# A nanobody against the helical face of an Acinetobacter AraC/XylS-type domain

A helix-borne tryptophan marks this site, with leucines, methionines and an arginine nearby. It belongs to an HTH AraC/XylS-type domain-containing protein from Acinetobacter, and the binder is a 126-residue nanobody. All structures and binding effects described here come from prediction, not from experiment.

Target sequence: MDFIELRLDYLHQHPADQSSLQQLAERVNLTERTLARYSQKELGMSLHEWRQRLKVMQAMSLLNAAHSVESIAFDLGYANASAFINMFKRWMGSTPDQFRKRYTVNE

Starting nanobody: QVQLQESGGGLVMTGGSLRLSCAVSGRTFSLFVSAWFRQAPGKEREFVSGMFVFVDFTYSADSVKDRFTISRDKTKNTVYLQMNSLKPEDTAVYYCAAARGLDIERLMGASGMDYWGQGTQVTVSS

Structure prediction before any mutation:
Amino acid sequence: MDFIELRLDYLHQHPADQSSLQQLAERVNLTERTLARYSQKELGMSLHEWRQRLKVMQAMSLLNAAHSVESIAFDLGYANASAFINMFKRWMGSTPDQFRKRYTVNE
Amino acid sequence: QVQLQESGGGLVMTGGSLRLSCAVSGRTFSLFVSAWFRQAPGKEREFVSGMFVFVDFTYSADSVKDRFTISRDKTKNTVYLQMNSLKPEDTAVYYCAAARGLDIERLMGASGMDYWGQGTQVTVSS
């Protein structure tokens, strides 16, 4: 089990976590630079980018479970619904409401 | 790196069922999507079914969504395609694929995938 897997499990369980790269590095006794290097090597992207994509996927699950966009934004640690909507659209190519209408309900 | 290996293809009669497997190995934490594509002779590789592996969300082409089901066994790191009510037009080489992207519209195209298996032949006879 390498350190990335442990951090991914933690972040998956704590989607609203706002820990900086420095704080995460300290938890595993690494420098910020070393954690960033390992993340890039293991993930092929920065840990920050990976965390954003994890939030998008968790949002998909919550949208499929009929949660409101406002409650999802709060659960994922966004300051407001607009910030969440912009992030989601950036990664998914559609807004949360468009995604729910197209992919989560077949009625 | 990432390696994908399909198995379970073969010959089946119209109306029959078949389950394909895809063993996924390597650095898998950056792979957010697993999908199945197929290619019939003389045709382009086309999307069949996909899923987001960290959540319980699947999506499928309209032509198969009532008959084919994608699933995953995370303990074996294996993705499945259950194919029911098979028709001769389902005859194709079936490919397992994986992606790091999240844009579902791009993920329905082969260019949206980052890794591919070697394929497994499915032949549906009448």

Numbering is sequential along each chain and follows no antibody scheme. At the start, CDR1 lies around that tryptophan, the target's W50. CDR2 covers the target's M57 and M60, and CDR3 runs from the target's R53 to its Y103. Mutations are always in the nanobody, and each variant is built on and compared with the reference, the best design so far.

## The hydrophobic face

F52P+L102E+M108L is expected to reduce affinity sharply. The model cannot place this variant with confidence, so only the old contacts offer clues. Binder F52 rests on the target's M57 and M60, L102 lies against its R53, V56 and M57, and M108 just grazes its Y103. Losing a ring and putting a charge beside the methionines could both be costly.

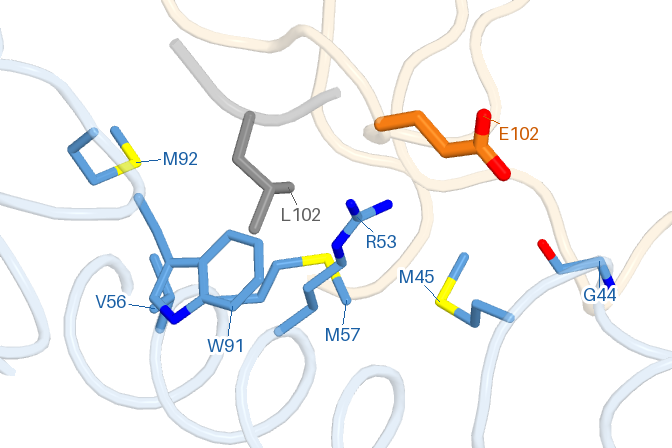
L102E, with the variant laid onto the earlier pose near target R53, V56 and M57; the old side chain is gray, the new one orange and the target blue. Throughout, dashed lines are the polar contacts of just the one model drawn; the text follows the consensus of the predictions, so the two can differ.

F29L+V55I comes out ahead in the prediction and becomes the reference. In CDR1, leucine trades the target's E5 for L43, while keeping L8 and the backbone hydrogen bond to W50. In CDR2, isoleucine adds the target's M60 to the M57 and S61 that valine reaches. Both plausibly improve the nonpolar fit, though their shares cannot be separated.

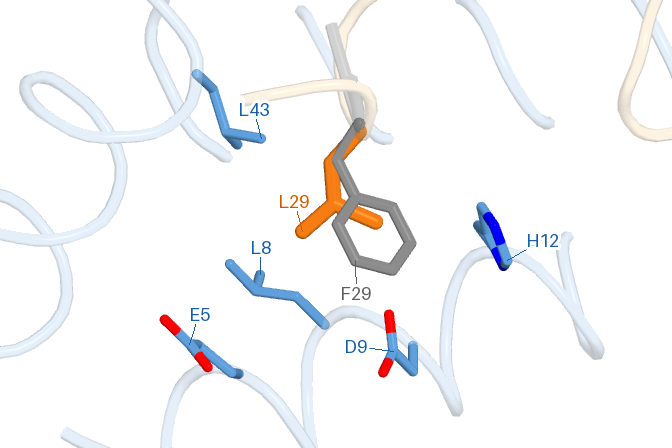
F29L beside target E5, L8 and L43.

## CDR1 and the target's L43

S30W+R100S is predicted to be damaging. Tryptophan still lies on the target's L43 but lacks serine's hydrogen bond to that residue's backbone. Binder position 100 keeps its bond to the target's R53, which uses the nanobody's main chain. Binder L29 gains the target's E5, and M108 loses its Y103. These small shifts identify no clear cause.

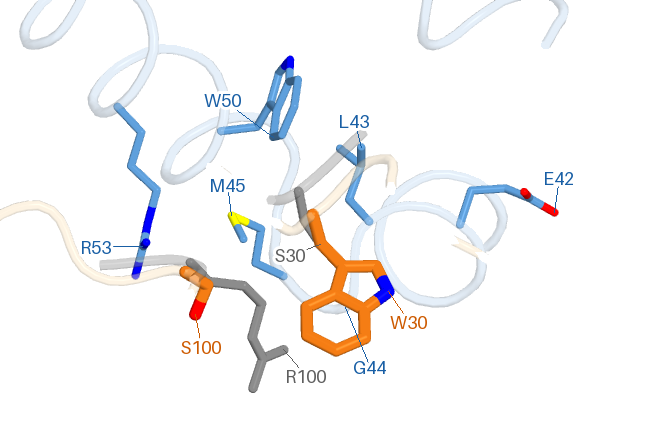
S30W and R100S with target L43, G44 and R53.

With L29F+M108T, the design comes out behind in the prediction. The restored phenylalanine holds the target's L8 and W50 but misses L43, and the short threonine has no steady contact where methionine touches the target's Y103. Either loss of packing could be responsible.

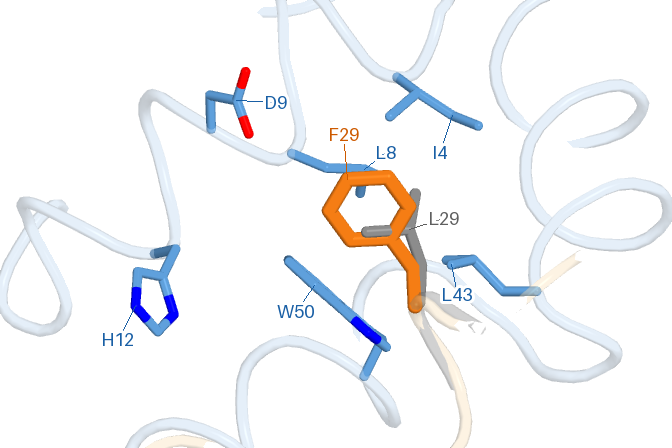
L29F among target L8, L43 and W50.

S30W+L31V is predicted to be tolerated, with no real gain, so the reference stays. Here tryptophan spreads over the target's L43 and G44 and hydrogen-bonds to the backbone of E42, replacing serine's bond to L43. Neither leucine nor valine at binder position 31 makes lasting contact, and I55 slips off the target's S61. Gains and losses may simply cancel.

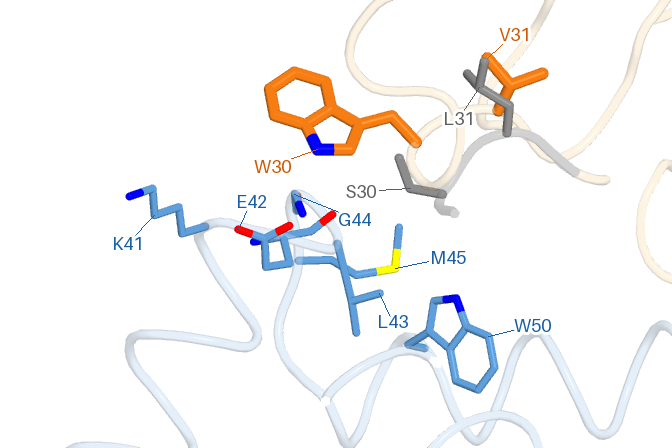
S30W and L31V near target E42, L43 and G44.

## CDR2 along the methionines

S34V+F54Y is expected to leave affinity about the same and is not kept. Binder position 34 stays off the interface. Like the phenylalanine, tyrosine covers the target's L54 and M57, but it adds W50 and replaces packing on H12 with a backbone hydrogen bond. Binder L29 picks up the target's E5, while R27 approaches the similarly charged K41, which may offset any benefit.

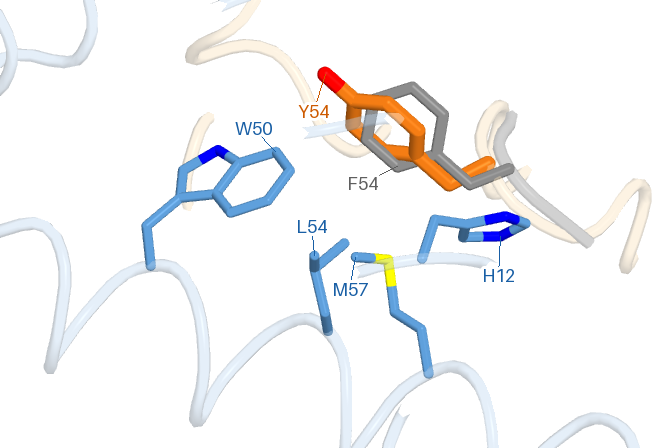
F54Y with target H12, W50, L54 and M57.

The prediction puts L29I+F57I behind the reference. Isoleucine at binder position 29 keeps the target's L8 and L43 but loses the backbone bond to W50. At position 57, it keeps the target's M60, N64 and F99 but falls short of Y103. CDR3 loosens too: E105 and M108 let go of that tyrosine, and D103 leaves the target's M92. The ring of F57 may help seat the neighbouring loop.

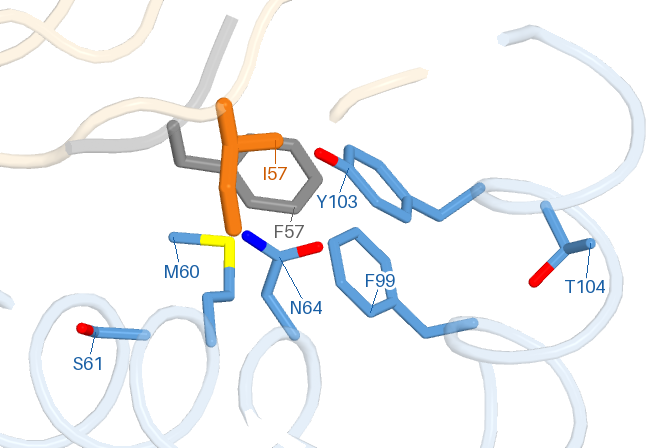
F57I facing target M60, N64, F99 and Y103.

F52W+I55L is expected to reduce affinity. Both new side chains retain the target's M57 and M60, leucine also keeps S61, and binder Y59 replaces M108 against the target's Y103. The contacts do not explain the decline, although a larger ring or different branching might fit the same surface less comfortably.

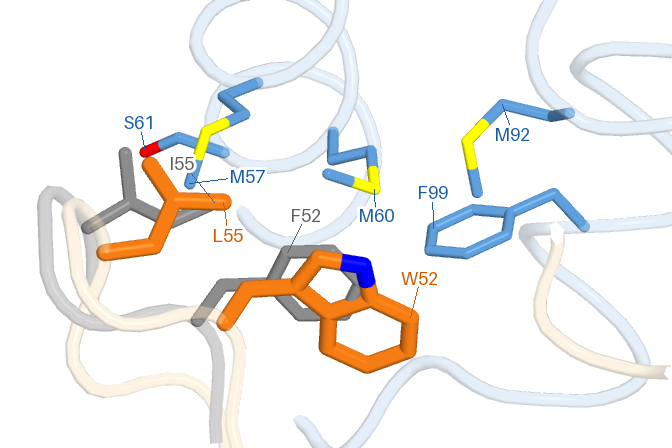
I55L and F52W against target M57, M60 and S61.

## Polar residues around the rim

For R27L+D103S, the predicted effect is damaging. In the reference, binder R27 forms a salt bridge with the target's E42 and a hydrogen bond to the backbone of K41. Leucine can supply neither and drops out of contact. Binder L31 now touches the target's W50, but L29 loses its bond there, and F32 leaves both W50 and R53. Serine 103 stays on the target's M92 and adds a bond to its backbone, apparently too little to compensate for the unsettled CDR1.

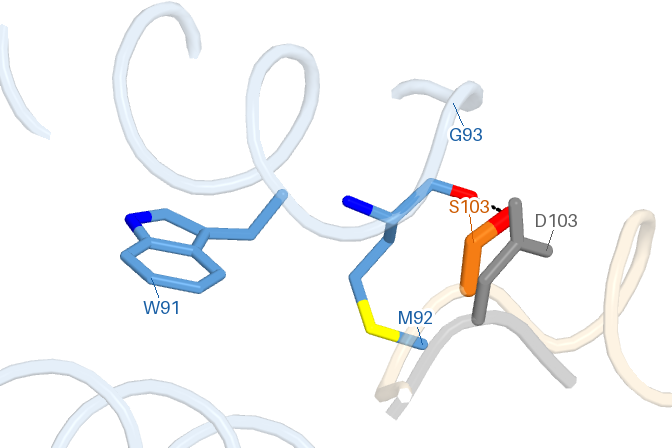
D103S beside target W91, M92 and G93.

L31V+S34V+R100S is expected to enhance affinity, and all three mutations pass into the new reference. Binder positions 31 and 34 have no steady target contact before or after, and position 100 keeps its main-chain bond to the target's R53. The visible gain is binder R27 settling against the target's L43. Better loop support, or less positive charge near R53, might matter, but the contacts say little. Each mutation has already appeared in a neutral or losing variant, so context seems important.

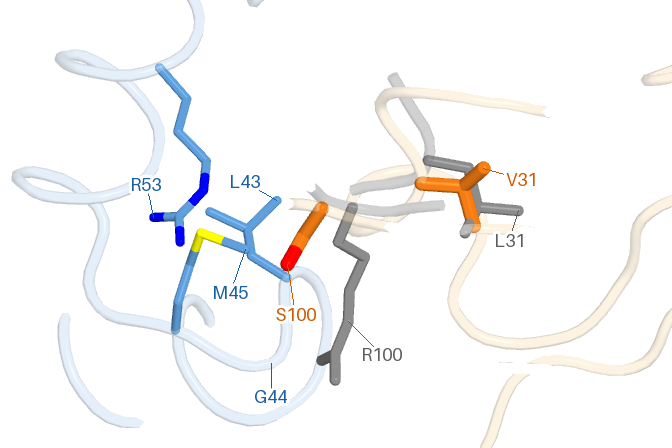
R100S and L31V near target L43, M45 and R53.

S30V+E105D comes out behind in the prediction. Valine sits more fully on the target's L43 and M45 than serine does, and aspartate preserves glutamate's salt bridge to the target's R102 and hydrogen bond to Y103. Binder R27 loses the target's G44, but otherwise the contacts give no reason for the setback.

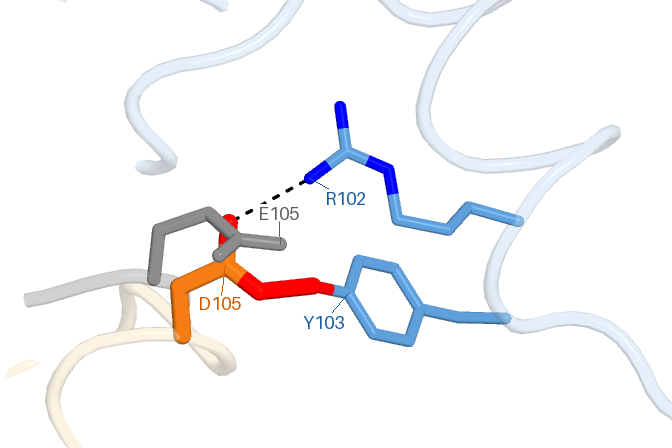
E105D with target R102 and Y103.

R27P+F32I is predicted to be damaging. Proline gives up arginine's bond to the target's K41 backbone and its packing along E42, L43 and G44. Isoleucine keeps the target's W50 and M57 but cannot match phenylalanine's reach to M45 and R53. As with the earlier replacement of R27, binder L29 loses its bond to the target's W50, suggesting that the arginine helps position CDR1.

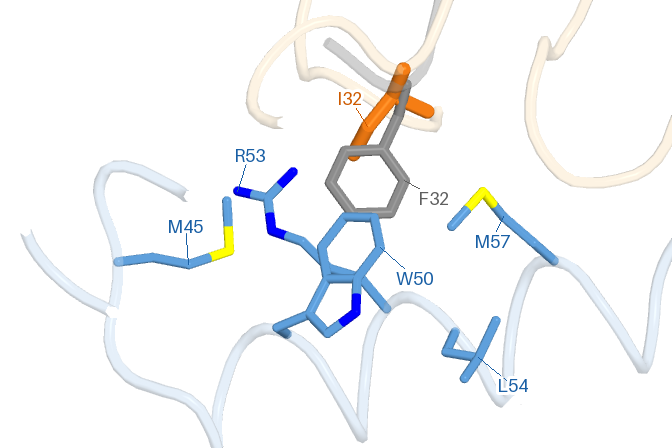
F32I among target M45, W50, R53 and M57.

## Nonpolar contacts across the three loops

A large drop in affinity is predicted for L29G+F52H+I104F. Glycine keeps the backbone bond to the target's W50 but has no side chain for L8 and L43. Histidine stays on the target's M57 and M60, bringing polarity to a greasy surface. Phenylalanine 104 retains the target's M92, F99 and Y103, and new main-chain bonds join binder positions 104 and 103 to the target's M92 and W91, respectively. Those bonds seem poor compensation for the nonpolar character lost elsewhere.

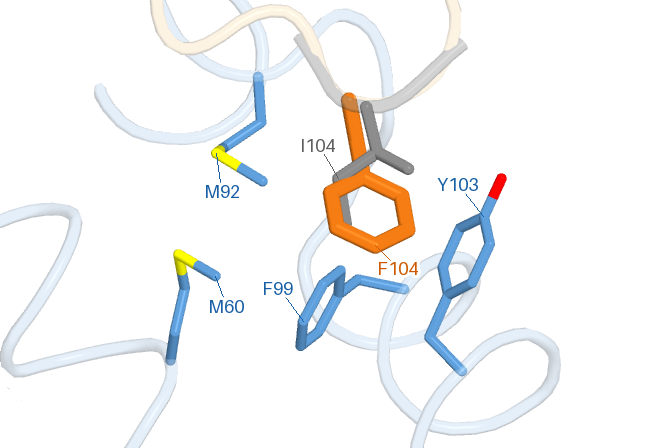
I104F against target M92, F99 and Y103.

F57L+S100L+D103Y falls far behind in the prediction. Leucine 57 holds the target's M60 and N64 but loses the aromatic F99 and Y103. Leucine 100 keeps the backbone bond to the target's R53, while tyrosine 103 spreads over its W91, M92 and G93 and bonds to the backbone of R90. The pose shifts: binder V31 meets the target's W50, R27 loses K41 and G44, and L29 loses L43. Added bulk in CDR3 may be displacing the other loops.

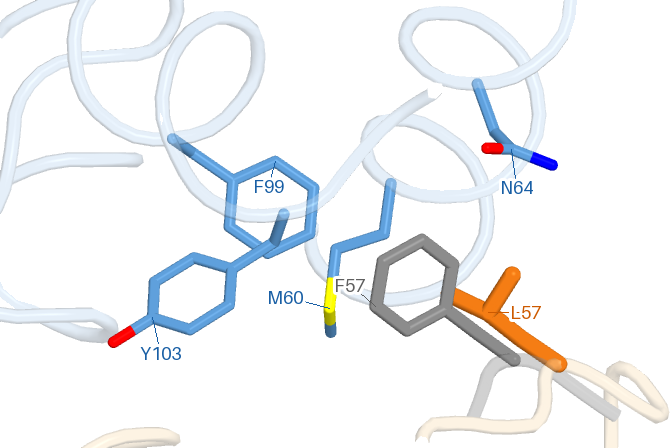
F57L with target M60, N64, F99 and Y103.

L29S+I104V is expected to reduce affinity. Like glycine, serine preserves the backbone bond to the target's W50 while giving up L8 and L43. Valine touches only the target's Y103, where isoleucine also reaches M92 and F99. Both changes remove hydrophobic packing, the likely cost.

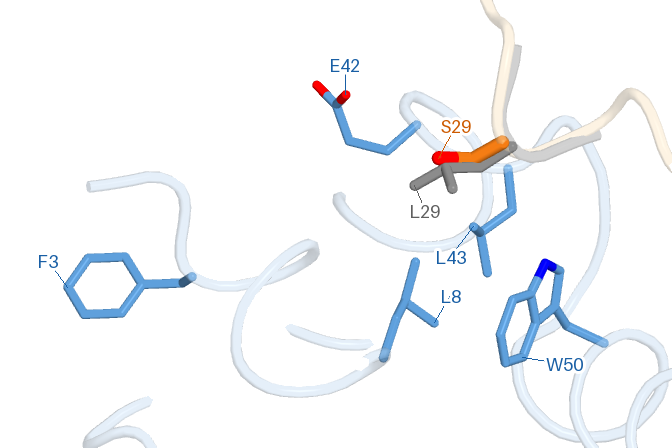
L29S near target L8, L43 and W50.

F32L+F54Q+M108W is predicted to be severely damaging. No reliable pose emerges. In the reference, binder F32 spans the target's M45, W50, R53 and M57, and F54 covers its L54 and M57. Removing both rings probably strips the centre of the interface, although the bulky tryptophan, replacing a methionine that only brushes the target's Y103, may contribute.

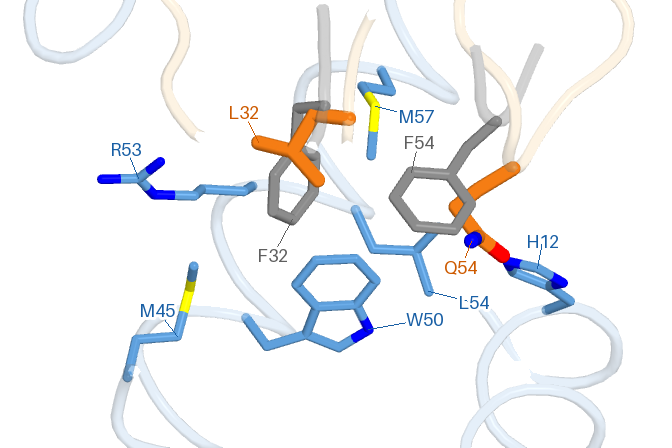
F54Q and F32L around target W50, L54 and M57.

The prediction leaves S30D+F57L+I104K far behind, with the docking too uncertain to read new contacts. Aspartate replaces a serine at the edge of the target's L43 and M45, lysine replaces an isoleucine against its M92, F99 and Y103, and binder position 57 again loses its ring. Charges are costly to bury against such surfaces, which may account for much of the result.

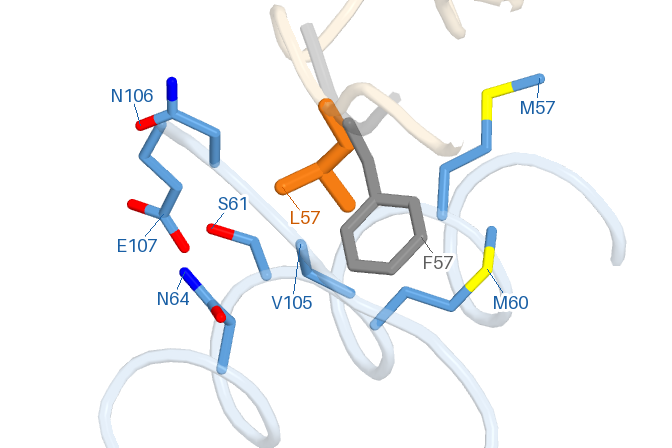
F57L near target M57, M60, S61 and N64.

## The target's W50 and its neighbours

F54Y+F57D+L102N is expected to reduce affinity greatly. Tyrosine keeps the target's L54 and trades M57 for W50. Aspartate hydrogen-bonds to the target's N64 but abandons all of phenylalanine's packing. Asparagine keeps the target's V56 and gains M92, yet leaves R53 and M57, and binder D103 loses M92. Since F54Y has appeared in a tolerated variant, the two polar replacements are the likelier causes.

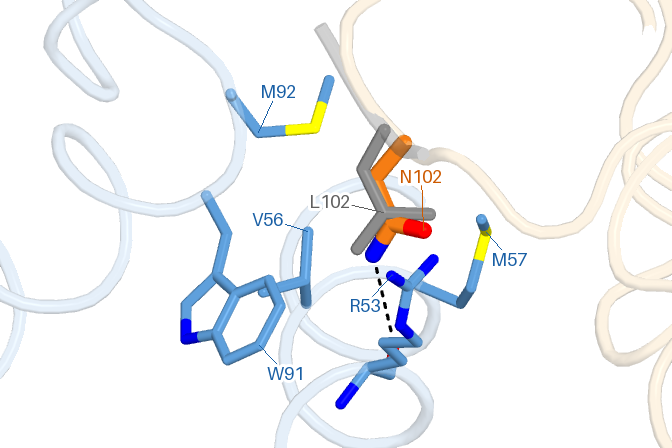
L102N among target R53, V56, M57 and M92.

S30W+F54Y is predicted to be advantageous and becomes the reference. Where serine makes only glancing contact, tryptophan lies across the target's L43, G44 and M45. Tyrosine keeps the target's L54, leaves M57, packs against H12 and W50, and hydrogen-bonds to W50. The broader coverage appears to outweigh the lost salt bridge between binder E105 and the target's R102. Neither mutation belongs to an earlier winner, so the benefit may depend on their pairing or on the background with V31, V34 and S100.

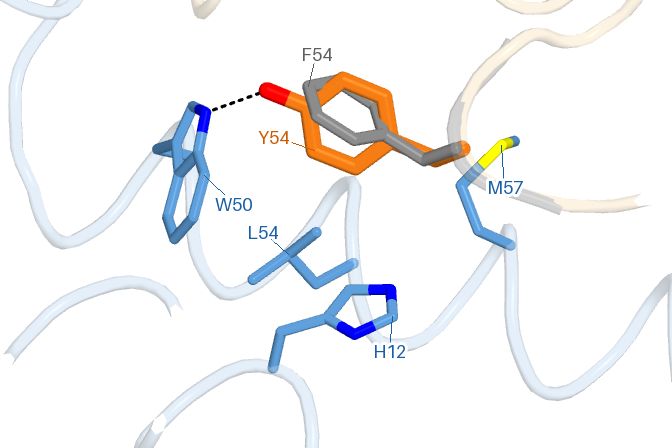
F54Y beside target H12, W50, L54 and M57.

## What this target wants

That variant is the best overall. It carries F29L+S30W+L31V+S34V+F54Y+V55I+R100S, comes out far ahead of the starting nanobody in the prediction, and has a confidently modelled interface.

Final nanobody: QVQLQESGGGLVMTGGSLRLSCAVSGRTLWVFVVAWFRQAPGKEREFVSGMFVYIDFTYSADSVKDRFTISRDKTKNTVYLQMNSLKPEDTAVYYCAAASGLDIERLMGASGMDYWGQGTQVTVSS

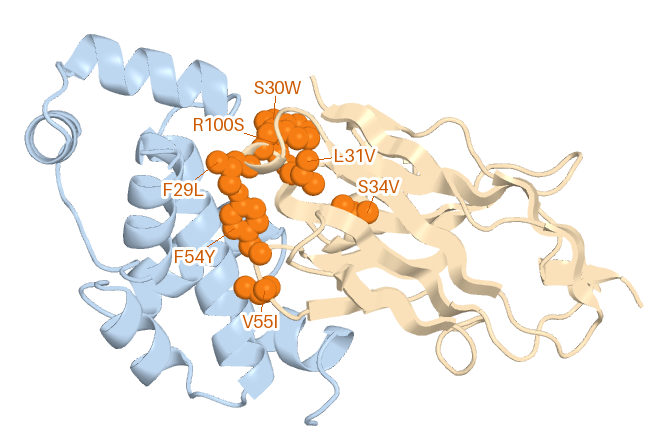
The whole final complex, with the target pale blue, the nanobody pale orange and the side chains that differ from the start as orange spheres.

The predictions favor continuous hydrophobic cover over the target's W50, M57 and M60, extending to F99 and Y103. On the nanobody, this means phenylalanines at 32, 52 and 57, tyrosine at 54 beside the target's W50, and aliphatic side chains in I55, L102 and I104. For the target's stretch from K41 to M45, they favor binder R27 bonding to the backbone, leucine at 29 and, in this background, tryptophan at 30. Binder position 100 binds through its main chain, so serine is enough, and valines at 31 and 34 accompany it without steady target contact.

The predictions argue against replacing R27, shrinking binder positions 29 or 104, removing the central rings, or putting polar or charged groups on the hydrophobic face. Extra hydrogen bonds do not rescue variants that give up substantial packing, while the salt bridge to the target's R102 appears dispensable. Because every variant combines mutations, these preferences are inferred from patterns and are not established one residue at a time.